# Substitutions in a minibinder against UPF0248 protein PH1212.1

The target is UPF0248 protein PH1212.1.

Target sequence: MRKGTVKEVLAKIKYDPRENENDYYLIIEHRGDYGNVKKIPVNLIELGHGYFFVGETQIPYHRILKVVRKDGRVIWESRKIRK

Starting binder sequence: QNRMSRMISATFALVDKNNVSRALRKELMSIMFTEFSKGPLSEREQRELLRRFRRMIEAEKAQ

All structures and binding outcomes here are computed predictions, and none comes from an experiment.

## Trial 1: R22N

R22N, in helix 2 of the binder, leaves predicted affinity about the same. Neither the starting design nor this variant can be placed reliably on the target, so there are no contacts to show what trading a long cation for a short, neutral amide does. The starting design remains the template, meaning the best design so far, on which the next substitution is made.

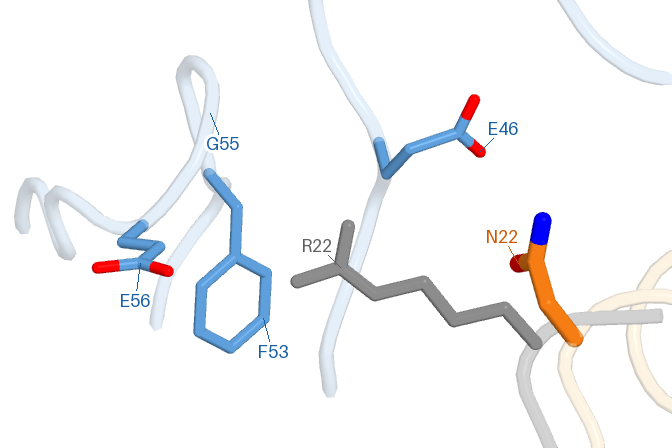
R22N is shown with the old side chain in gray, the new one in orange, and target E46, F53, G55 and E56 in blue. In every panel, a dashed line is a polar contact in that particular model; only those that persist from model to model count as bonds in the text.

## Trial 2: R25K

With R25K, also in helix 2, the design is expected to be a much stronger binder. It now has a well-defined position on the target, where binder K25 forms a salt bridge with target E46 and a hydrogen bond to the backbone of target L47.

Arginine is also positive, so charge alone cannot explain the gain. Lysine's compact ammonium group may fit between the carboxylate and the backbone better than a broad guanidinium group, although there is no reliable arginine geometry to compare. R25K is carried forward.

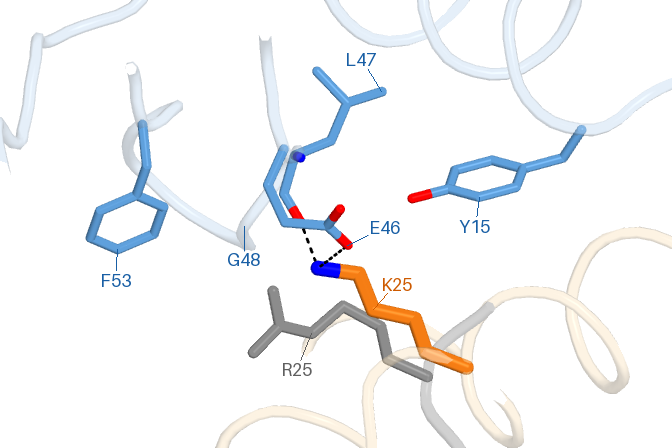
R25K is shown with target Y15, E46, L47, G48 and F53.

## Trial 3: M29Y

Predicted affinity falls sharply with M29Y in helix 2. Both methionine and tyrosine lie against target Y15, but contacts change elsewhere. Binder I8 loses target A11, and binder F12 loses target L47 and H49, while binder S37 picks up target R18.

A plausible reading is that the rigid ring cannot settle where the flexible methionine does, and shifts the binder at the expense of helix 1. The template keeps M29.

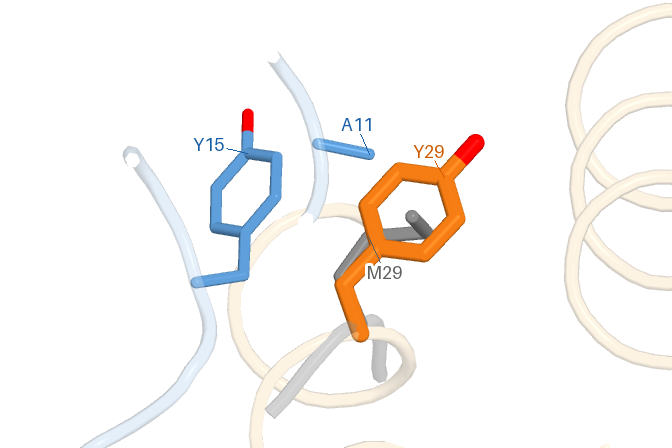
M29Y appears alongside target A11 and Y15.

## Trial 4: S30A

S30A in helix 2 is predicted to stabilize the complex. The serine only grazes target Y15 and P17, whereas the alanine rests against P17. A methyl group suits the nonpolar proline ring better than a hydroxyl that prefers water, and alanine also favors helix formation. Either effect could contribute, and S30A joins the template.

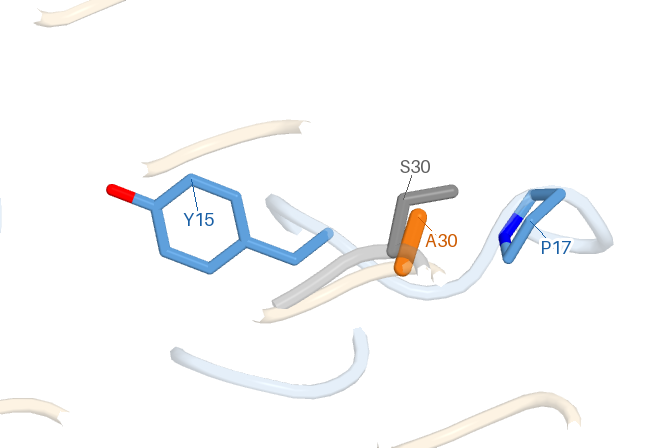
S30A is drawn with target Y15 and P17.

## Trial 5: A13L

Predicted affinity rises with A13L in helix 1. Both side chains contact target H49, so the gain involves no new partner. Leucine probably covers more of the imidazole ring than a lone methyl group can. The template now carries A13L+R25K+S30A.

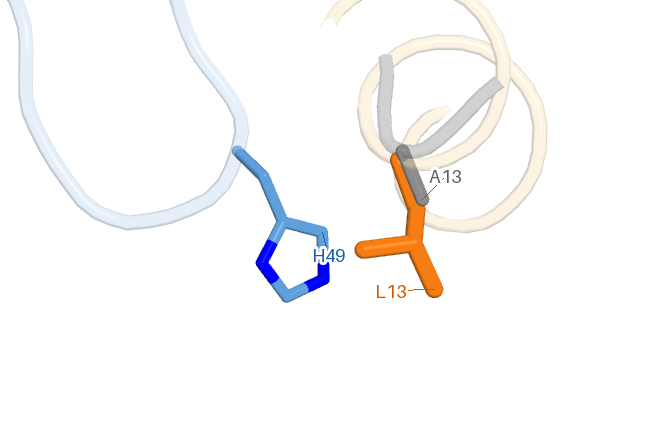
A13L is shown beside target H49.

## Trial 6: M29L

M29L makes little difference to predicted affinity. Leucine sits against target Y15, as methionine does. Taken with M29Y, this suggests that the site accepts a medium-sized hydrophobic side chain, with no special need for sulfur, but has trouble with a bulky ring. M29 stays in the template.

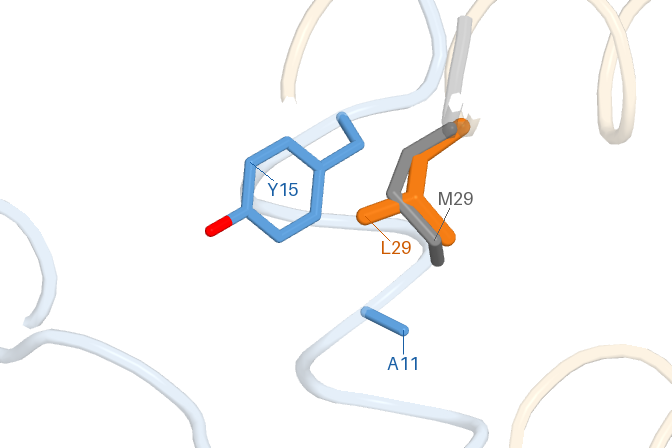
M29L is shown with target A11 and Y15.

## Trial 7: K25Y

K25Y is expected to hurt badly. In the template, the lysine ties helix 2 to target E46 and the backbone of target L47. With tyrosine there, the binder no longer has a dependable predicted placement.

Tyrosine cannot form the salt bridge and has a very different shape. Since arginine also does poorly here, the site seems to need both the charge and the geometry of lysine. K25 is retained.

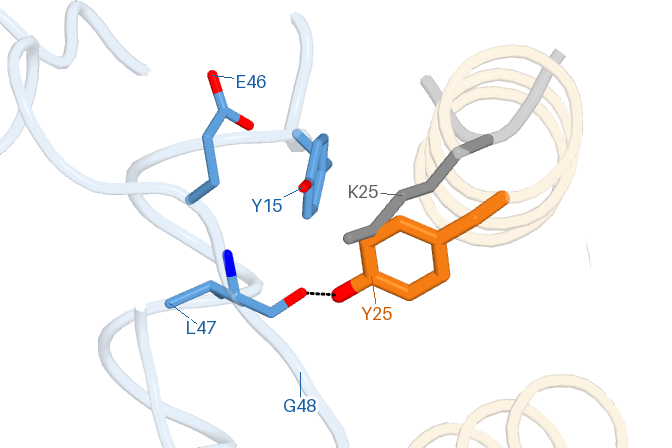
K25Y appears with target Y15, E46, L47 and G48.

## Trial 8: S5H

Predicted affinity is lower with S5H, near the start of helix 1. Serine lightly brushes target T5 and E8, while histidine keeps only a marginal contact with E8. So small a change in contacts does not clearly explain the loss. The template keeps S5.

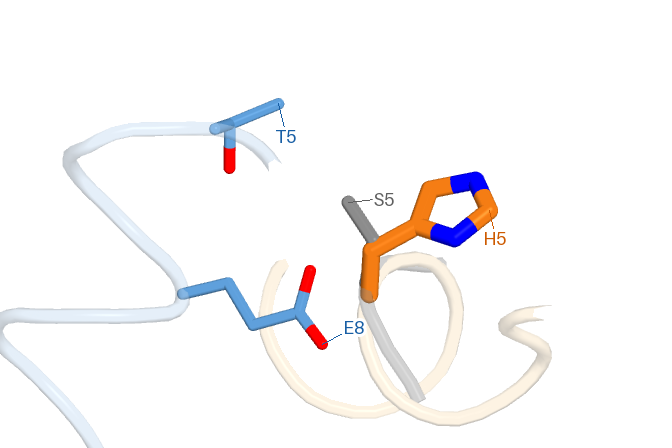
S5H is drawn with target T5 and E8.

## Trial 9: I8F

I8F in helix 1 is predicted to destabilize the complex greatly. Phenylalanine meets the same target residues as isoleucine, namely K7, E8 and A11, but its neighbors are disturbed. Binder S9 loses its hydrogen bond to target K7, and binder F12 loses contact with target A11 and Y15. A new hydrogen bond from binder S5 to target E8 does not make up the difference.

The larger ring may wedge helix 1 out of position, which is a reason to look beyond the substituted residue when judging a change. I8 stays.

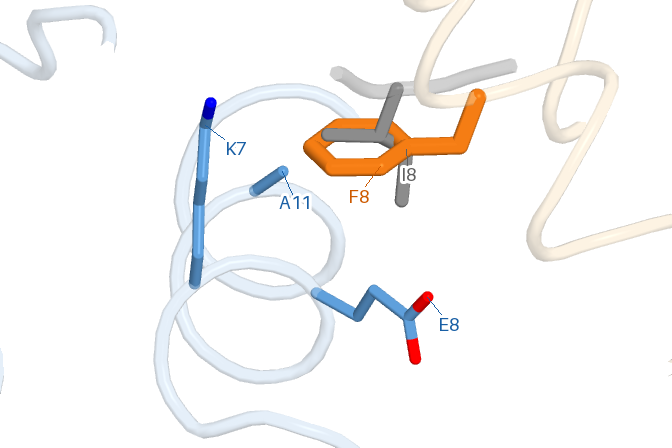
I8F is shown with target K7, E8 and A11.

## Trial 10: S5K

The S5K variant is expected to be a weaker binder. Lysine makes fuller contact with target E8 than serine does, but no salt bridge appears despite the opposite charges. Meanwhile, the hydrogen bond between binder S9 and target K7 disappears. The longer side chain may unsettle this end of the helix, and the substitution is dropped.

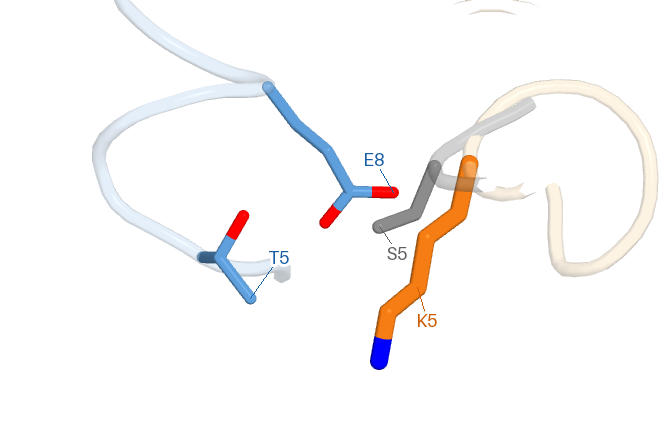
S5K appears beside target T5 and E8.

## Trial 11: L13Y

With L13Y, predicted affinity is essentially unchanged. Tyrosine takes over leucine's contact with target H49. The position appears to benefit from something larger than alanine, with no further reward for an aromatic ring. L13 remains in the template.

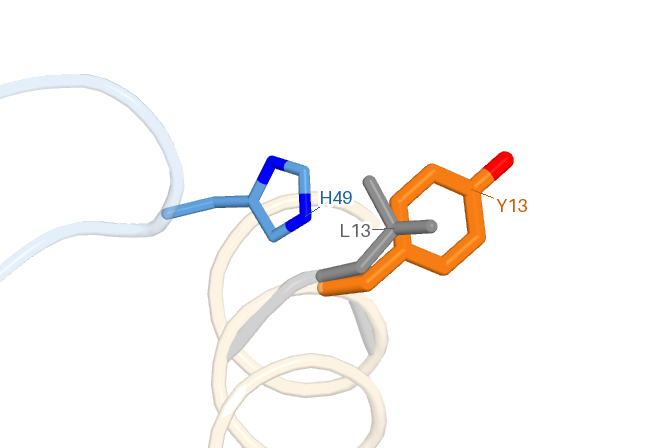
L13Y is drawn with target H49.

## Trial 12: S5M

S5M brings a steep fall in predicted affinity. Methionine lies against target E8, which serine only skims, and binder F12 loses its contact with target G48. These changes hardly account for the size of the drop. Still, histidine, lysine and methionine all do worse than serine despite their different chemistry, which points to size as the shared problem. S5 is kept.

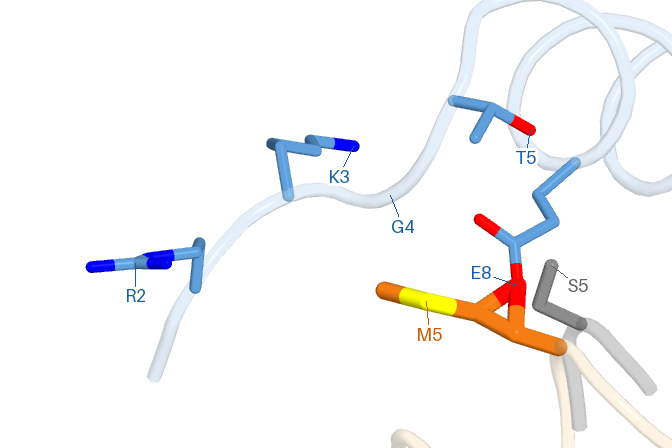
S5M is shown with target R2, K3, G4, T5 and E8.

## Trial 13: F12Y

F12Y in helix 1 is expected to give a far weaker binder. The template's phenylalanine touches target K7, A11, Y15, L47, G48 and H49, spanning a helix and a loop. The tyrosine variant cannot be positioned on the target with any confidence.

The only chemical addition is a hydroxyl at the ring's tip. It may lack room, or it may be buried without a hydrogen-bond partner. The template is unchanged.

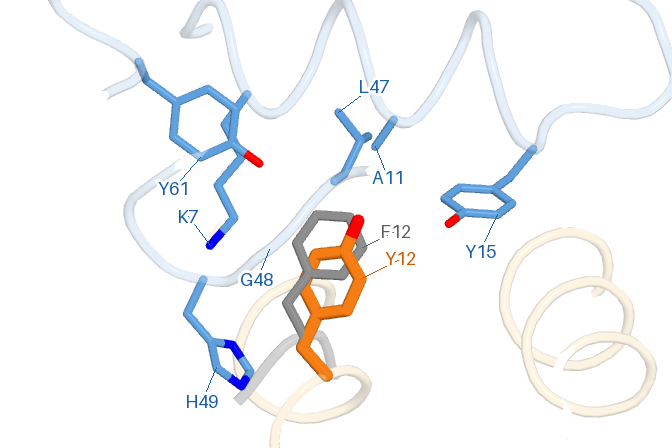
F12Y appears with target K7, A11, Y15, L47, G48, H49 and Y61.

## Trial 14: K26G

K26G in helix 2 is expected to hurt. Lysine leans on target Y15, while glycine hardly reaches it, and binder F12 also loses contact with target A11. Lysine's methylene groups can provide useful nonpolar surface against an aromatic ring. Glycine removes that surface and tends to loosen helices, and both effects may matter here. K26 stays.

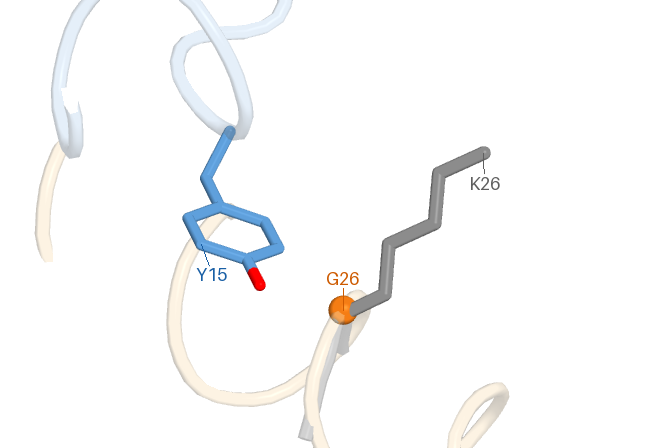
K26G is shown beside target Y15.

## Trial 15: F12L

Predicted affinity is higher with F12L. Leucine keeps the contacts with target K7, L47, G48 and H49 and gives up those with A11 and Y15, so the contacts alone do not explain the gain.

One interpretation that also fits F12Y is that space is tight: leucine sits comfortably against the target loop, phenylalanine is tolerated, and tyrosine is too large. F12L becomes part of the template.

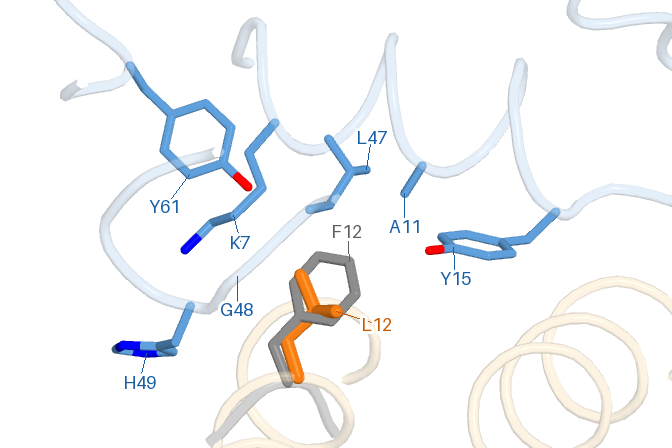
F12L is drawn with target K7, A11, Y15, L47, G48, H49 and Y61.

## Trial 16: S9D

S9D in helix 1 is expected neither to help nor to hurt appreciably. Serine's hydrogen bond to target K7 becomes a salt bridge from aspartate. Charged groups must shed some water to pair, and that cost may cancel the added attraction. The template keeps S9.

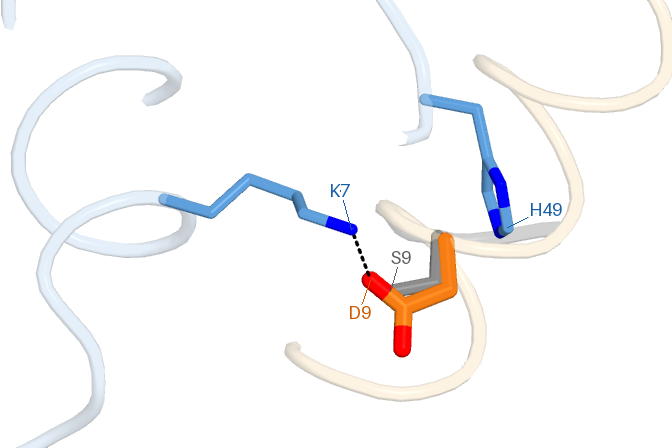
S9D is shown with target K7 and H49.

## Trial 17: S37E

Predicted affinity holds about level with S37E in helix 2. Serine scarcely reaches target R18, whereas glutamate lies along it and forms a salt bridge. R18 belongs to a loop, and restraining two flexible side chains may cost about as much as their pairing returns. S37E is not carried forward.

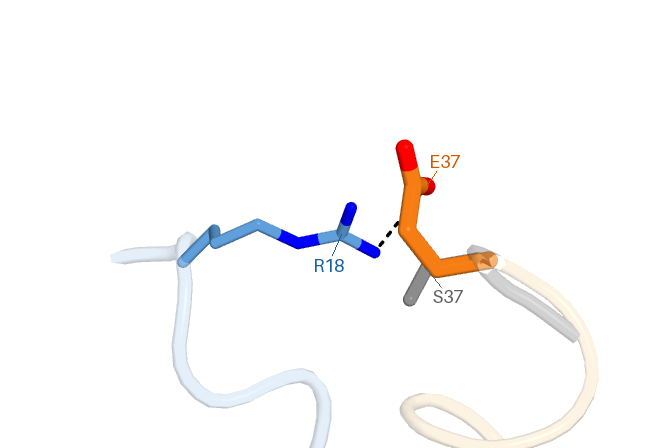
S37E appears beside target R18.

## Trial 18: S37A

S37A has no clear effect on the predicted stability of the complex. Like serine, alanine makes only glancing contact with target R18. With serine, glutamate and alanine performing alike, position 37 probably contributes little to the interface. S37 stays.

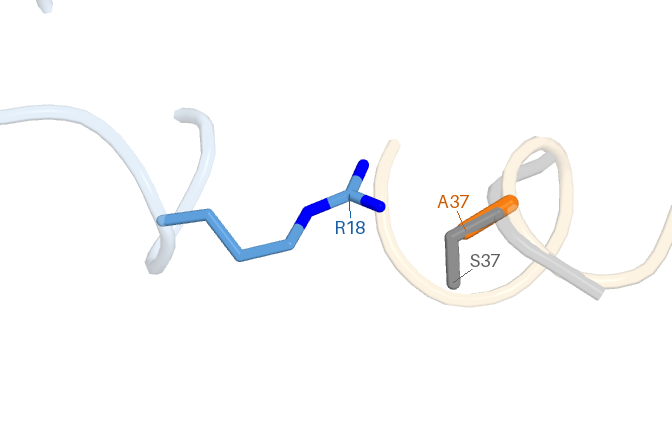
S37A is drawn with target R18.

## Trial 19: S9W

Predicted affinity is much lower with S9W. Tryptophan presses against target K7 and H49, but serine's hydrogen bond to K7 is gone. Elsewhere, binder S5 gains a hydrogen bond to target E8, and binder I8 gains contact with target K7.

Added contacts need not mean a better fit. Serine and aspartate both offer K7 a small polar partner, and replacing that with a bulky indole may cost more than the extra packing supplies. S9 is retained.

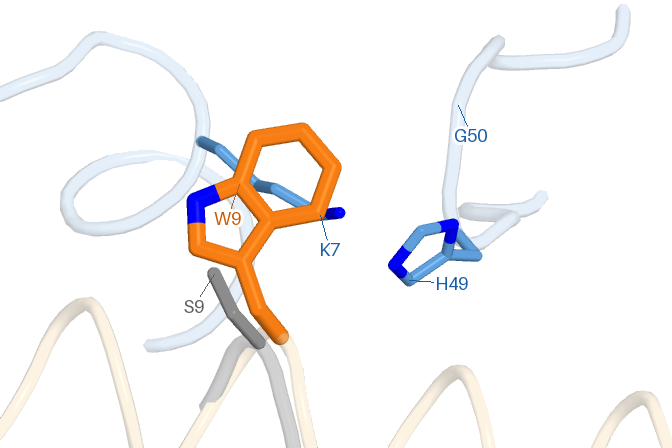
S9W is shown with target K7, H49 and G50.

## The final design: F12L+A13L+R25K+S30A

The best design overall is the template that emerges from trial 15. It has a confidently modelled interface and is expected to be a much stronger binder than the starting design.

Final binder sequence: QNRMSRMISATLLLVDKNNVSRALKKELMAIMFTEFSKGPLSEREQRELLRRFRRMIEAEKAQ

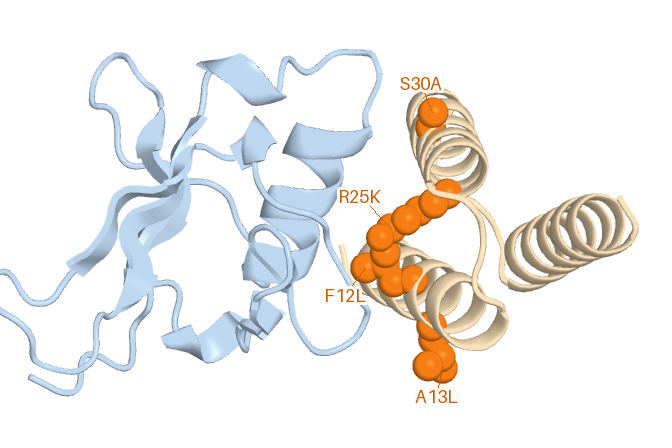
The whole final complex is shown with the target in pale blue, the binder in pale orange, and side chains that differ from the start as orange spheres.

## What this target wants from a binder

The predictions favor a binder that grips the target loop from E46 to H49. Lysine at binder position 25 gives the largest predicted gain, engaging target E46 and the L47 backbone. Leucine is the preferred residue tried at binder position 12, and leucine or tyrosine at 13 covers target H49. In the final model, binder R22 also pairs with target E46, and binder D16 hydrogen-bonds to the target H49 backbone, though no trial establishes the value of either contact.

Around target Y15 and P17, the predictions favor nonpolar contact from helix 2: lysine over glycine at 26, methionine or leucine at 29, and alanine at 30. Binder F33, which is never varied, rests on target A11, K12, Y15 and D16. Facing target K7, E8 and A11, helix 1 does best with a small serine at 5, isoleucine at 8, and serine or aspartate at 9.

The changes to avoid, on these predictions, are larger side chains at binder position 5, aromatic rings at 8, 9, 25 and 29, tyrosine at 12, arginine at 25, and glycine at 26. Extra salt bridges from positions 9 and 37 are tolerated but bring no clear predicted gain.